The target is an aminoacyl-tRNA synthetase class I anticodon-binding domain-containing protein from a Vulcanimicrobiota bacterium.

Target sequence: MSDHVETLDQLPALAAQVLHDDVRVEPSGKDALAPPEARAMVEELAATADANGDRATLAAATTKDSLVQLGAKHGVKGRALYRPIRIAATGEEHGVELPILLPLLGSRRLAARIRSALTQV

Starting minibinder sequence: MIDLLLNLFEFMLKQFQKANKKTSKKLKDNDDDLSEKSKKKRRKKLDYYEKIMKKAADGISILKKAKEKGKDGDKKIIKKAKKELLKLAKGIS

Predicted complex (target, then binder):
């Protein structure tokens, strides 16, 4: 079992979340985007995506450490950091780790999903 | 859509390459410690990983050629690649 690659188990769920055409914010997730700091944070993430059109630079801008720094700028950490981003990017409460998911979406789709999610709350 | 499918095919290729490398190392490093049943199981996994790696690489090649030819919006190419990606993600059917 030490030779198991956990991300192989995640591929069906990851493909489903990435290939989903429209983000619909689940009713249970709408409060994630209500706080002003959460909205400002995901708006900055959308701008970051706009500025990093290449997947490699988007991946560098969306590492765990980069997301923590984004959160710190807006006074949030932990669940208050990750939940708004996950809801904005997927509309769902759960899923694949954000540093894996966000660069796979690509900059245009990530920015569009964030902006769409913000119109739903 | 082609860029999204490329991202996913490339990610999948990397994950299967990682799995292939880890399983190969396990066999090499533990030749004396693994039972023959365990070795056979791992060799079967290697065959599977290599099959997926080849199919993912073919998908990448097809999509990159489509991009080069300006066929980014070709619905037939996109539909075929999406179907293949989902099949590979679920395992060989």
């Amino acid at each position: 079992m030490s030779d198991h690659v956990e991300t192989l188990d995640q591929l069906p769920a990851l493909a489903a979340q990435v290939l989903h055409d429209d983000v619909r914010v689940e009713p249970s997730g709408k409060d994630a985007l209500a706080p002003p700091e959460a909205r400002a944070m995901v708006e900055e993430l959308a701008a970051t995506a706009d500025a990093n059109g290449d997947r490699a630079t988007l991946a560098a801008a969306t590492t765990k450490d980069s997301l923590v720094q984004l959160g710190a700028k807006h006074g949030v950490k932990g669940r208050a950091l990750y939940r708004p981003i996950r809801i904005a990017a997927t509309g769902e409460e759960h899923g694949v780790e954000l540093p894996i998911l966000l660069p796979l979406l690509g900059s245009r789709r990530l920015a569009a999903r964030i902006r769409s999610a913000l119109t739903q709350v | 859509m082609i860029d999204l499918l490329l991202n996913l095919f490339e990610f999948m290729l990397k994950q299967f390459q990682k799995a292939n490398k880890k399983t190969s190392k396990k066999l090499k490093d533990n030749d004396d410690d693994l039972s023959e049943k365990s070795k056979k199981k791992r060799r079967k996994k290697l065959d599977y990983y290599e099959k997926i790696m080849k199919k993912a690489a073919d998908g990448i090649s097809i999509l990159k050629k489509a991009k080069e030819k300006g066929k980014d919006g070709d619905k037939k190419i996109i539909k075929k690649a999406k179907k293949e990606l989902l099949k590979l993600a679920k395992g060989i059917s």

All structures and changes in binding described here were predicted by computer, and none was measured experimentally.

The first variant made the edit L86N in the binder's third helix, and predicted affinity was lower. Leu86 had rested against the target's Leu19, whereas asparagine only grazed that residue and Ala15. A polar amide is probably a poor partner for this nonpolar surface. The starting design remained the baseline.

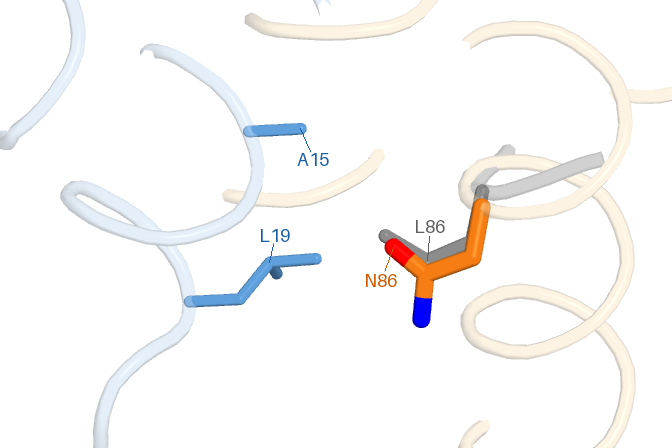
L86N beside the target's Ala15 and Leu19, with the old side chain in gray, the new one in orange and target residues in blue. Here and below, any dashes link polar atoms that lie close in one sampled model; the text counts only contacts that most of the models share.

Pairing L5E with F16L, both in the first helix, left predicted affinity about the same. Position 5 brushed the target's Leu19 as either leucine or glutamate. At position 16, leucine kept phenylalanine's contact with the target's Leu8 but no longer reached Leu11. The binder's Lys82 also gained a salt bridge to the target's Asp21, so gains and losses may have cancelled. Neither edit was kept.

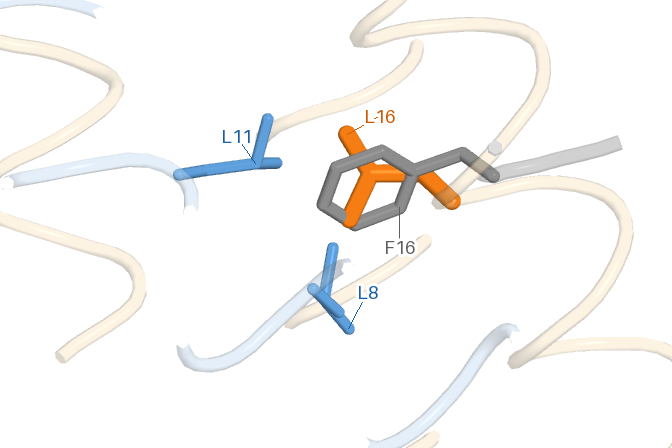
F16L with the target's Leu8 and Leu11.

E10L, in the first helix, also made little difference to predicted affinity and was set aside. Glu10 had formed a salt bridge with the target's Arg55, while leucine found no consistent partner. That charge pair seems dispensable, perhaps because water competes well for charged groups at a protein's surface.

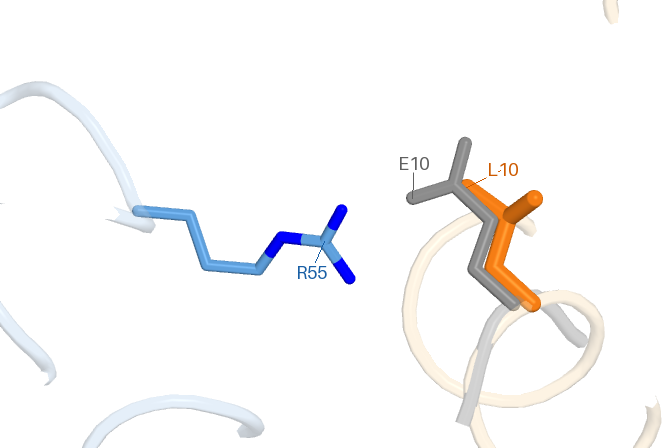
E10L with the target's Arg55.

With L8K and Y49L together, predicted affinity was far lower, and the baseline stood. The binder's Leu8 had nestled against the target's Val18 and Leu19, while Tyr49, in the second helix, skimmed the target's Leu8. The variant could not be placed reliably on the target. Putting a charge into a hydrophobic contact is a plausible cause, but the two edits were not separated.

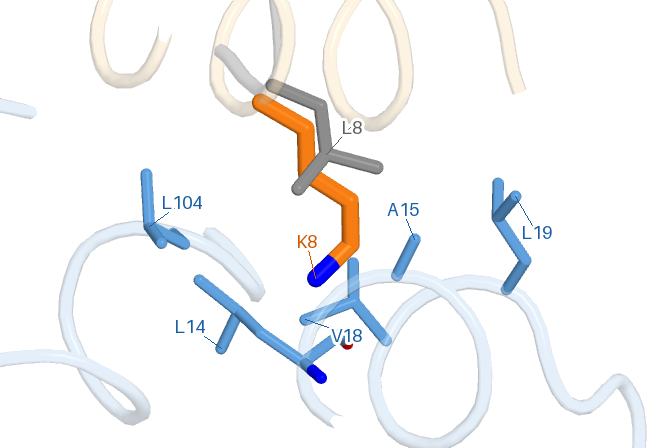
L8K laid onto the earlier design's pose, with the target's Leu14, Ala15, Val18, Leu19 and Leu104.

A19L, further along the first helix, lowered predicted affinity and was dropped. The small alanine had sat against the target's Val5, and the leucine met the target's Leu8 instead. The larger side chain may not have fitted where the methyl group did.

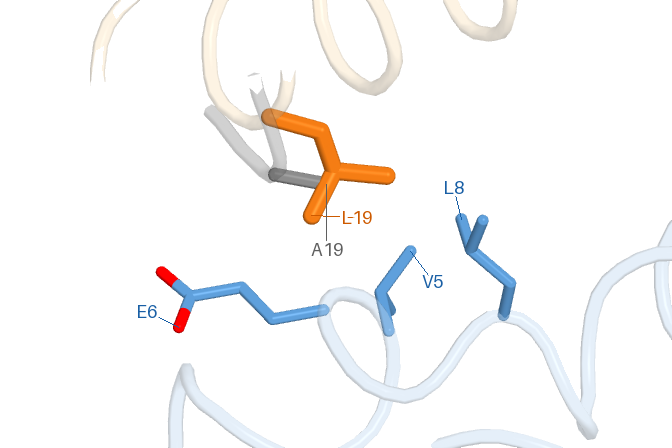
A19L with the target's Val5, Glu6 and Leu8.

Predicted affinity was much lower when L4K was combined with L85I, so both were discarded. The binder's Leu4 had touched the target's Val18, Leu19, Leu105 and Arg109, while Leu85, in the third helix, only just reached Leu19. No dependable binding arrangement emerged for the variant. Lysine would bring a positive charge close to Arg109 and several nonpolar side chains, which could be unfavorable, although L85I may share the responsibility.

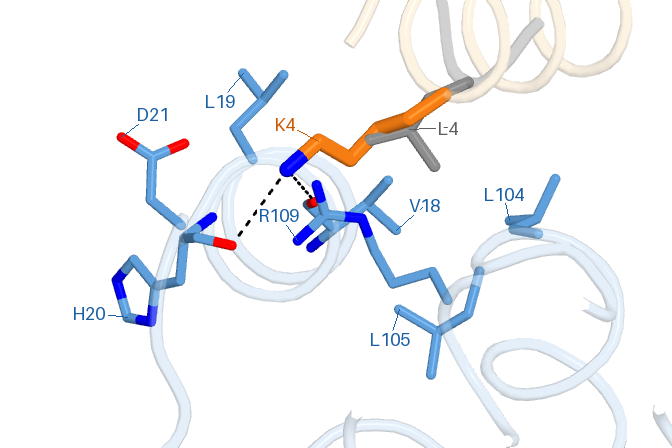
L4K with target residues including Val18, Leu19, Leu105 and Arg109.

L8I on its own gave far lower predicted affinity and was not kept. Isoleucine still contacted the target's Val18 and Leu19, but the binder's Asn7 lost its hydrogen bond to the backbone of the target's Leu104, and the binder's Ala89 left the target's Leu11. These changes hardly explain so large an effect. Isoleucine branches closer to the backbone than leucine does, so this site may depend on shape as well as hydrophobicity.

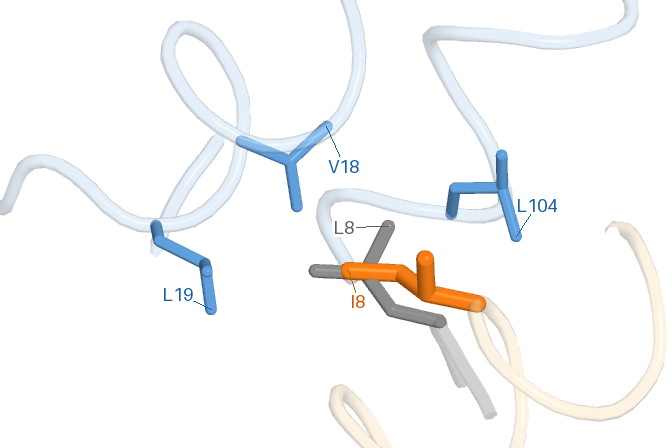
L8I with the target's Val18, Leu19 and Leu104.

For M12F, in the first helix, predicted affinity was higher. Methionine had contacted the target's Leu11, and phenylalanine reached both Leu11 and Ala15. The binder's Gln15 also gained contact with Leu11, while its Ala89 and Ile92 settled against the target's Pro12. The broad, rigid ring probably covered this face of the target helix more fully than a flexible chain could. This variant became the baseline.

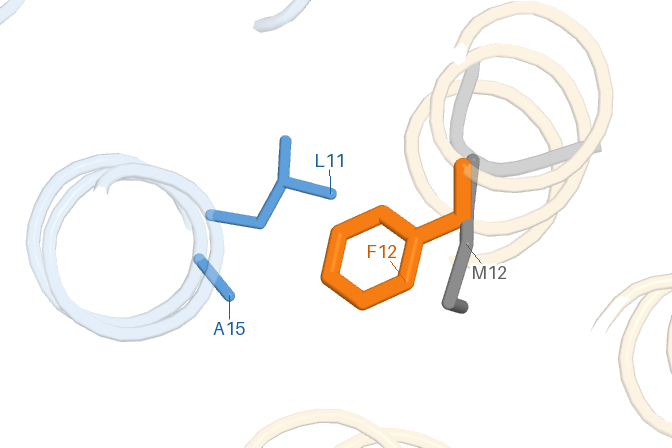
M12F with the target's Leu11 and Ala15.

L4P raised predicted affinity again and was carried forward. Proline kept only the contact with the target's Arg109, giving up Val18, Leu19 and Leu105, but its neighbors gained ground. The binder's Met1 met Arg109, its Leu5 closed onto Leu19, and its Asn7 formed a hydrogen bond to the backbone of the target's Pro103. Proline is often well tolerated near the start of a helix, and here it may have let that end seat more snugly.

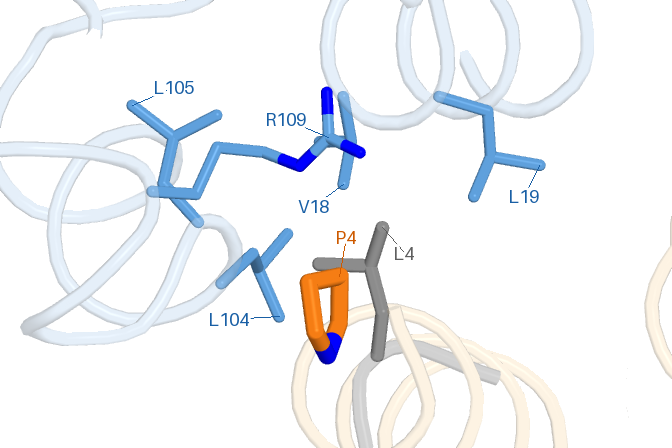
L4P with the target's Val18, Leu19, Leu104, Leu105 and Arg109.

Predicted affinity held roughly steady with F11Y, which was not adopted. Tyrosine lay against the same target residues as phenylalanine: Leu11, Leu14, Ile100 and Leu104. The shared aromatic ring presumably did the work, with the added hydroxyl accommodated at no clear benefit.

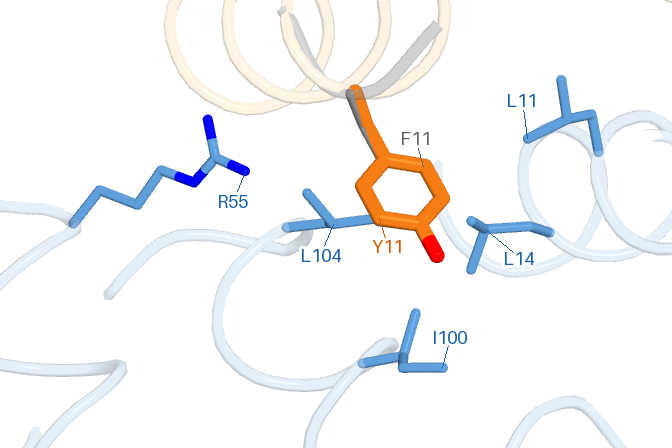
F11Y with the target's Leu11, Leu14, Arg55, Ile100 and Leu104.

K22F likewise produced no clear change in predicted affinity, and the baseline stayed. Although the binder's Lys22 had touched the target's Asp3 and His4 in the starting design, it had no lasting partner in this baseline, and phenylalanine found none either. A hydrophobic ring is unlikely to help without a surface to cover.

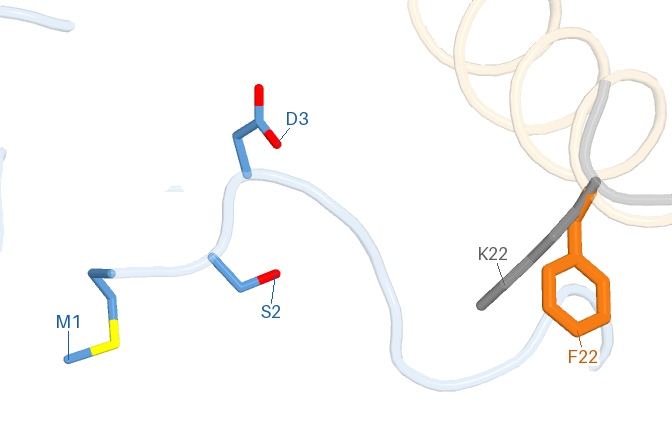
K22F with the target's Met1, Ser2 and Asp3.

Two third-helix edits, L85M and L88I, together gave higher predicted affinity and formed the new baseline. Met85 lightly touched the target's Ala15 as well as the Leu19 that leucine had skimmed, while position 88 made no regular target contact before or after. These small differences do not account for the gain. A better fit among the binder's own helices is possible, and neither edit can be credited alone.

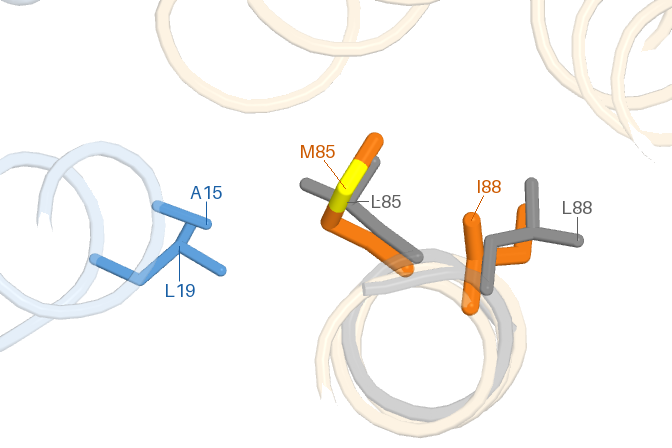
L85M and L88I with the target's Ala15 and Leu19.

After L8G, predicted affinity was far lower, and the edit was abandoned. The binder's Leu8 had by now spanned the target's Ala15, Val18 and Leu19, and glycine held none of them. The binder shifted on the target, losing contacts from its Leu5, Lys82 and Ala89. Glycine removes the side chain and tends to weaken helices. Taken with L8I, this suggests that leucine's particular size and shape anchored the interface.

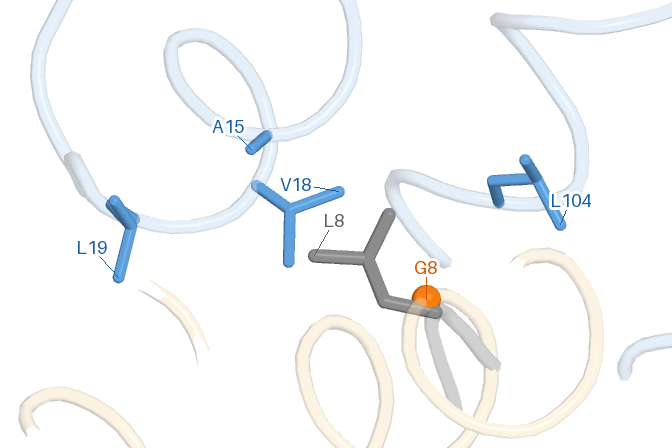
L8G with the target's Ala15, Val18, Leu19 and Leu104.

The combination of L5W and F12H left predicted affinity much lower and was not retained. The binder's Leu5 had lain against the target's Leu19, and its Phe12 against Leu11 and Ala15, but the variant's placement was too uncertain to assign contacts. Tryptophan might have crowded the first site, histidine might have been too polar for the second, or both.

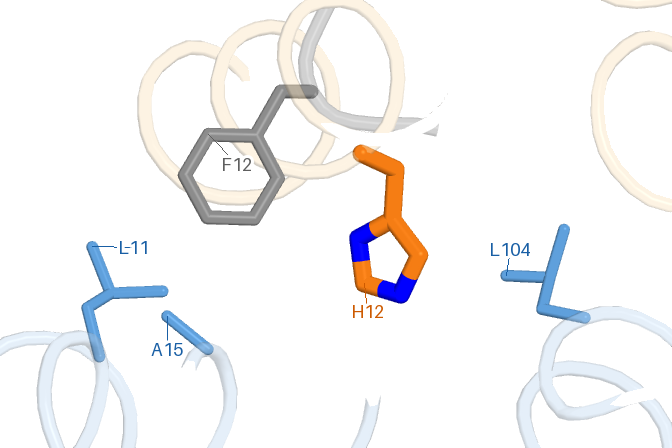
F12H with the target's Leu11, Ala15 and Leu104.

A89E, in the third helix, came out lower in predicted affinity, leaving the baseline in place. Glutamate kept alanine's contact with the target's Pro12 and added Ala15, but the binder's Lys82 and Leu86 both lost touch with the target's Leu19. A longer, charged side chain on this nonpolar patch may have nudged the helix away.

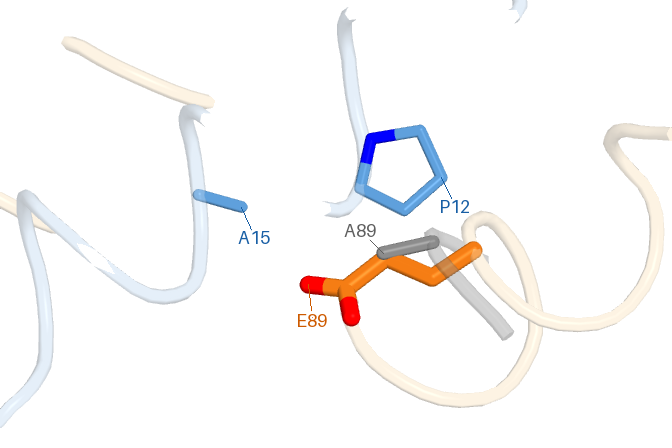
A89E with the target's Pro12 and Ala15.

Predicted affinity was also lower for F12L, which was not kept. Leucine touched the target's Leu11 but missed Ala15, and the binder's Gln15 and Phe16 lost their own contacts with Leu11. Methionine had also fallen short of Ala15, which supports the idea that this position benefits from a large nonpolar ring.

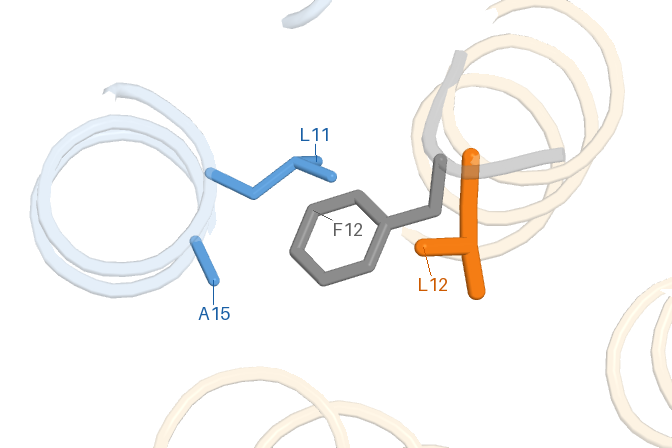
F12L with the target's Leu11 and Ala15.

The best design overall carried M12F, L4P, L85M and L88I. Its predicted affinity was far higher than that of the starting design, and its interface was modelled with confidence.

Final sequence: MIDPLLNLFEFFLKQFQKANKKTSKKLKDNDDDLSEKSKKKRRKKLDYYEKIMKKAADGISILKKAKEKGKDGDKKIIKKAKKEMLKIAKGIS

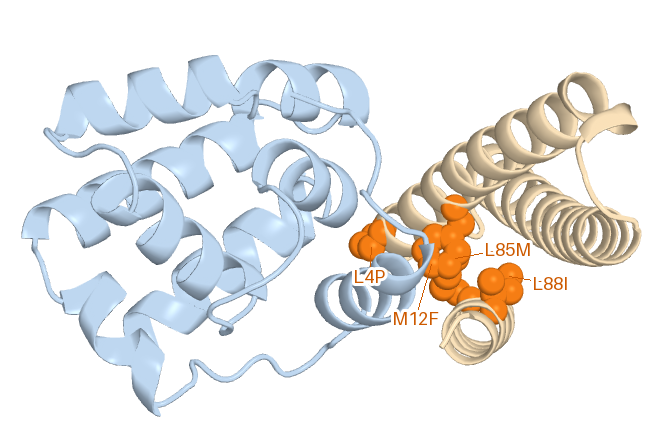
The whole final complex, with the target in pale blue, the binder in pale orange and side chains that differ from the start as orange spheres.

The predictions favor a binder that closely covers the target's nonpolar surface formed by Leu11, Pro12, Leu14, Ala15, Val18 and Leu19, along with Ile100 and Leu104. The binder's first helix carries most of this interface, preferring leucine at position 8, phenylalanine at 12 and an aromatic ring at 11. Proline suits position 4 beside the target's Arg109, leaving the binder's Asn7 to hydrogen-bond with the target backbone, and alanine suits position 19 better than leucine. In the third helix, the predictions favor leucine at 86, alanine at 89, and Met85 with Ile88 as a pair. The binder's charges at positions 10 and 22 appear to matter little. The changes to avoid are polar or charged side chains against the hydrophobic patch, isoleucine or glycine at position 8, and a smaller side chain at 12.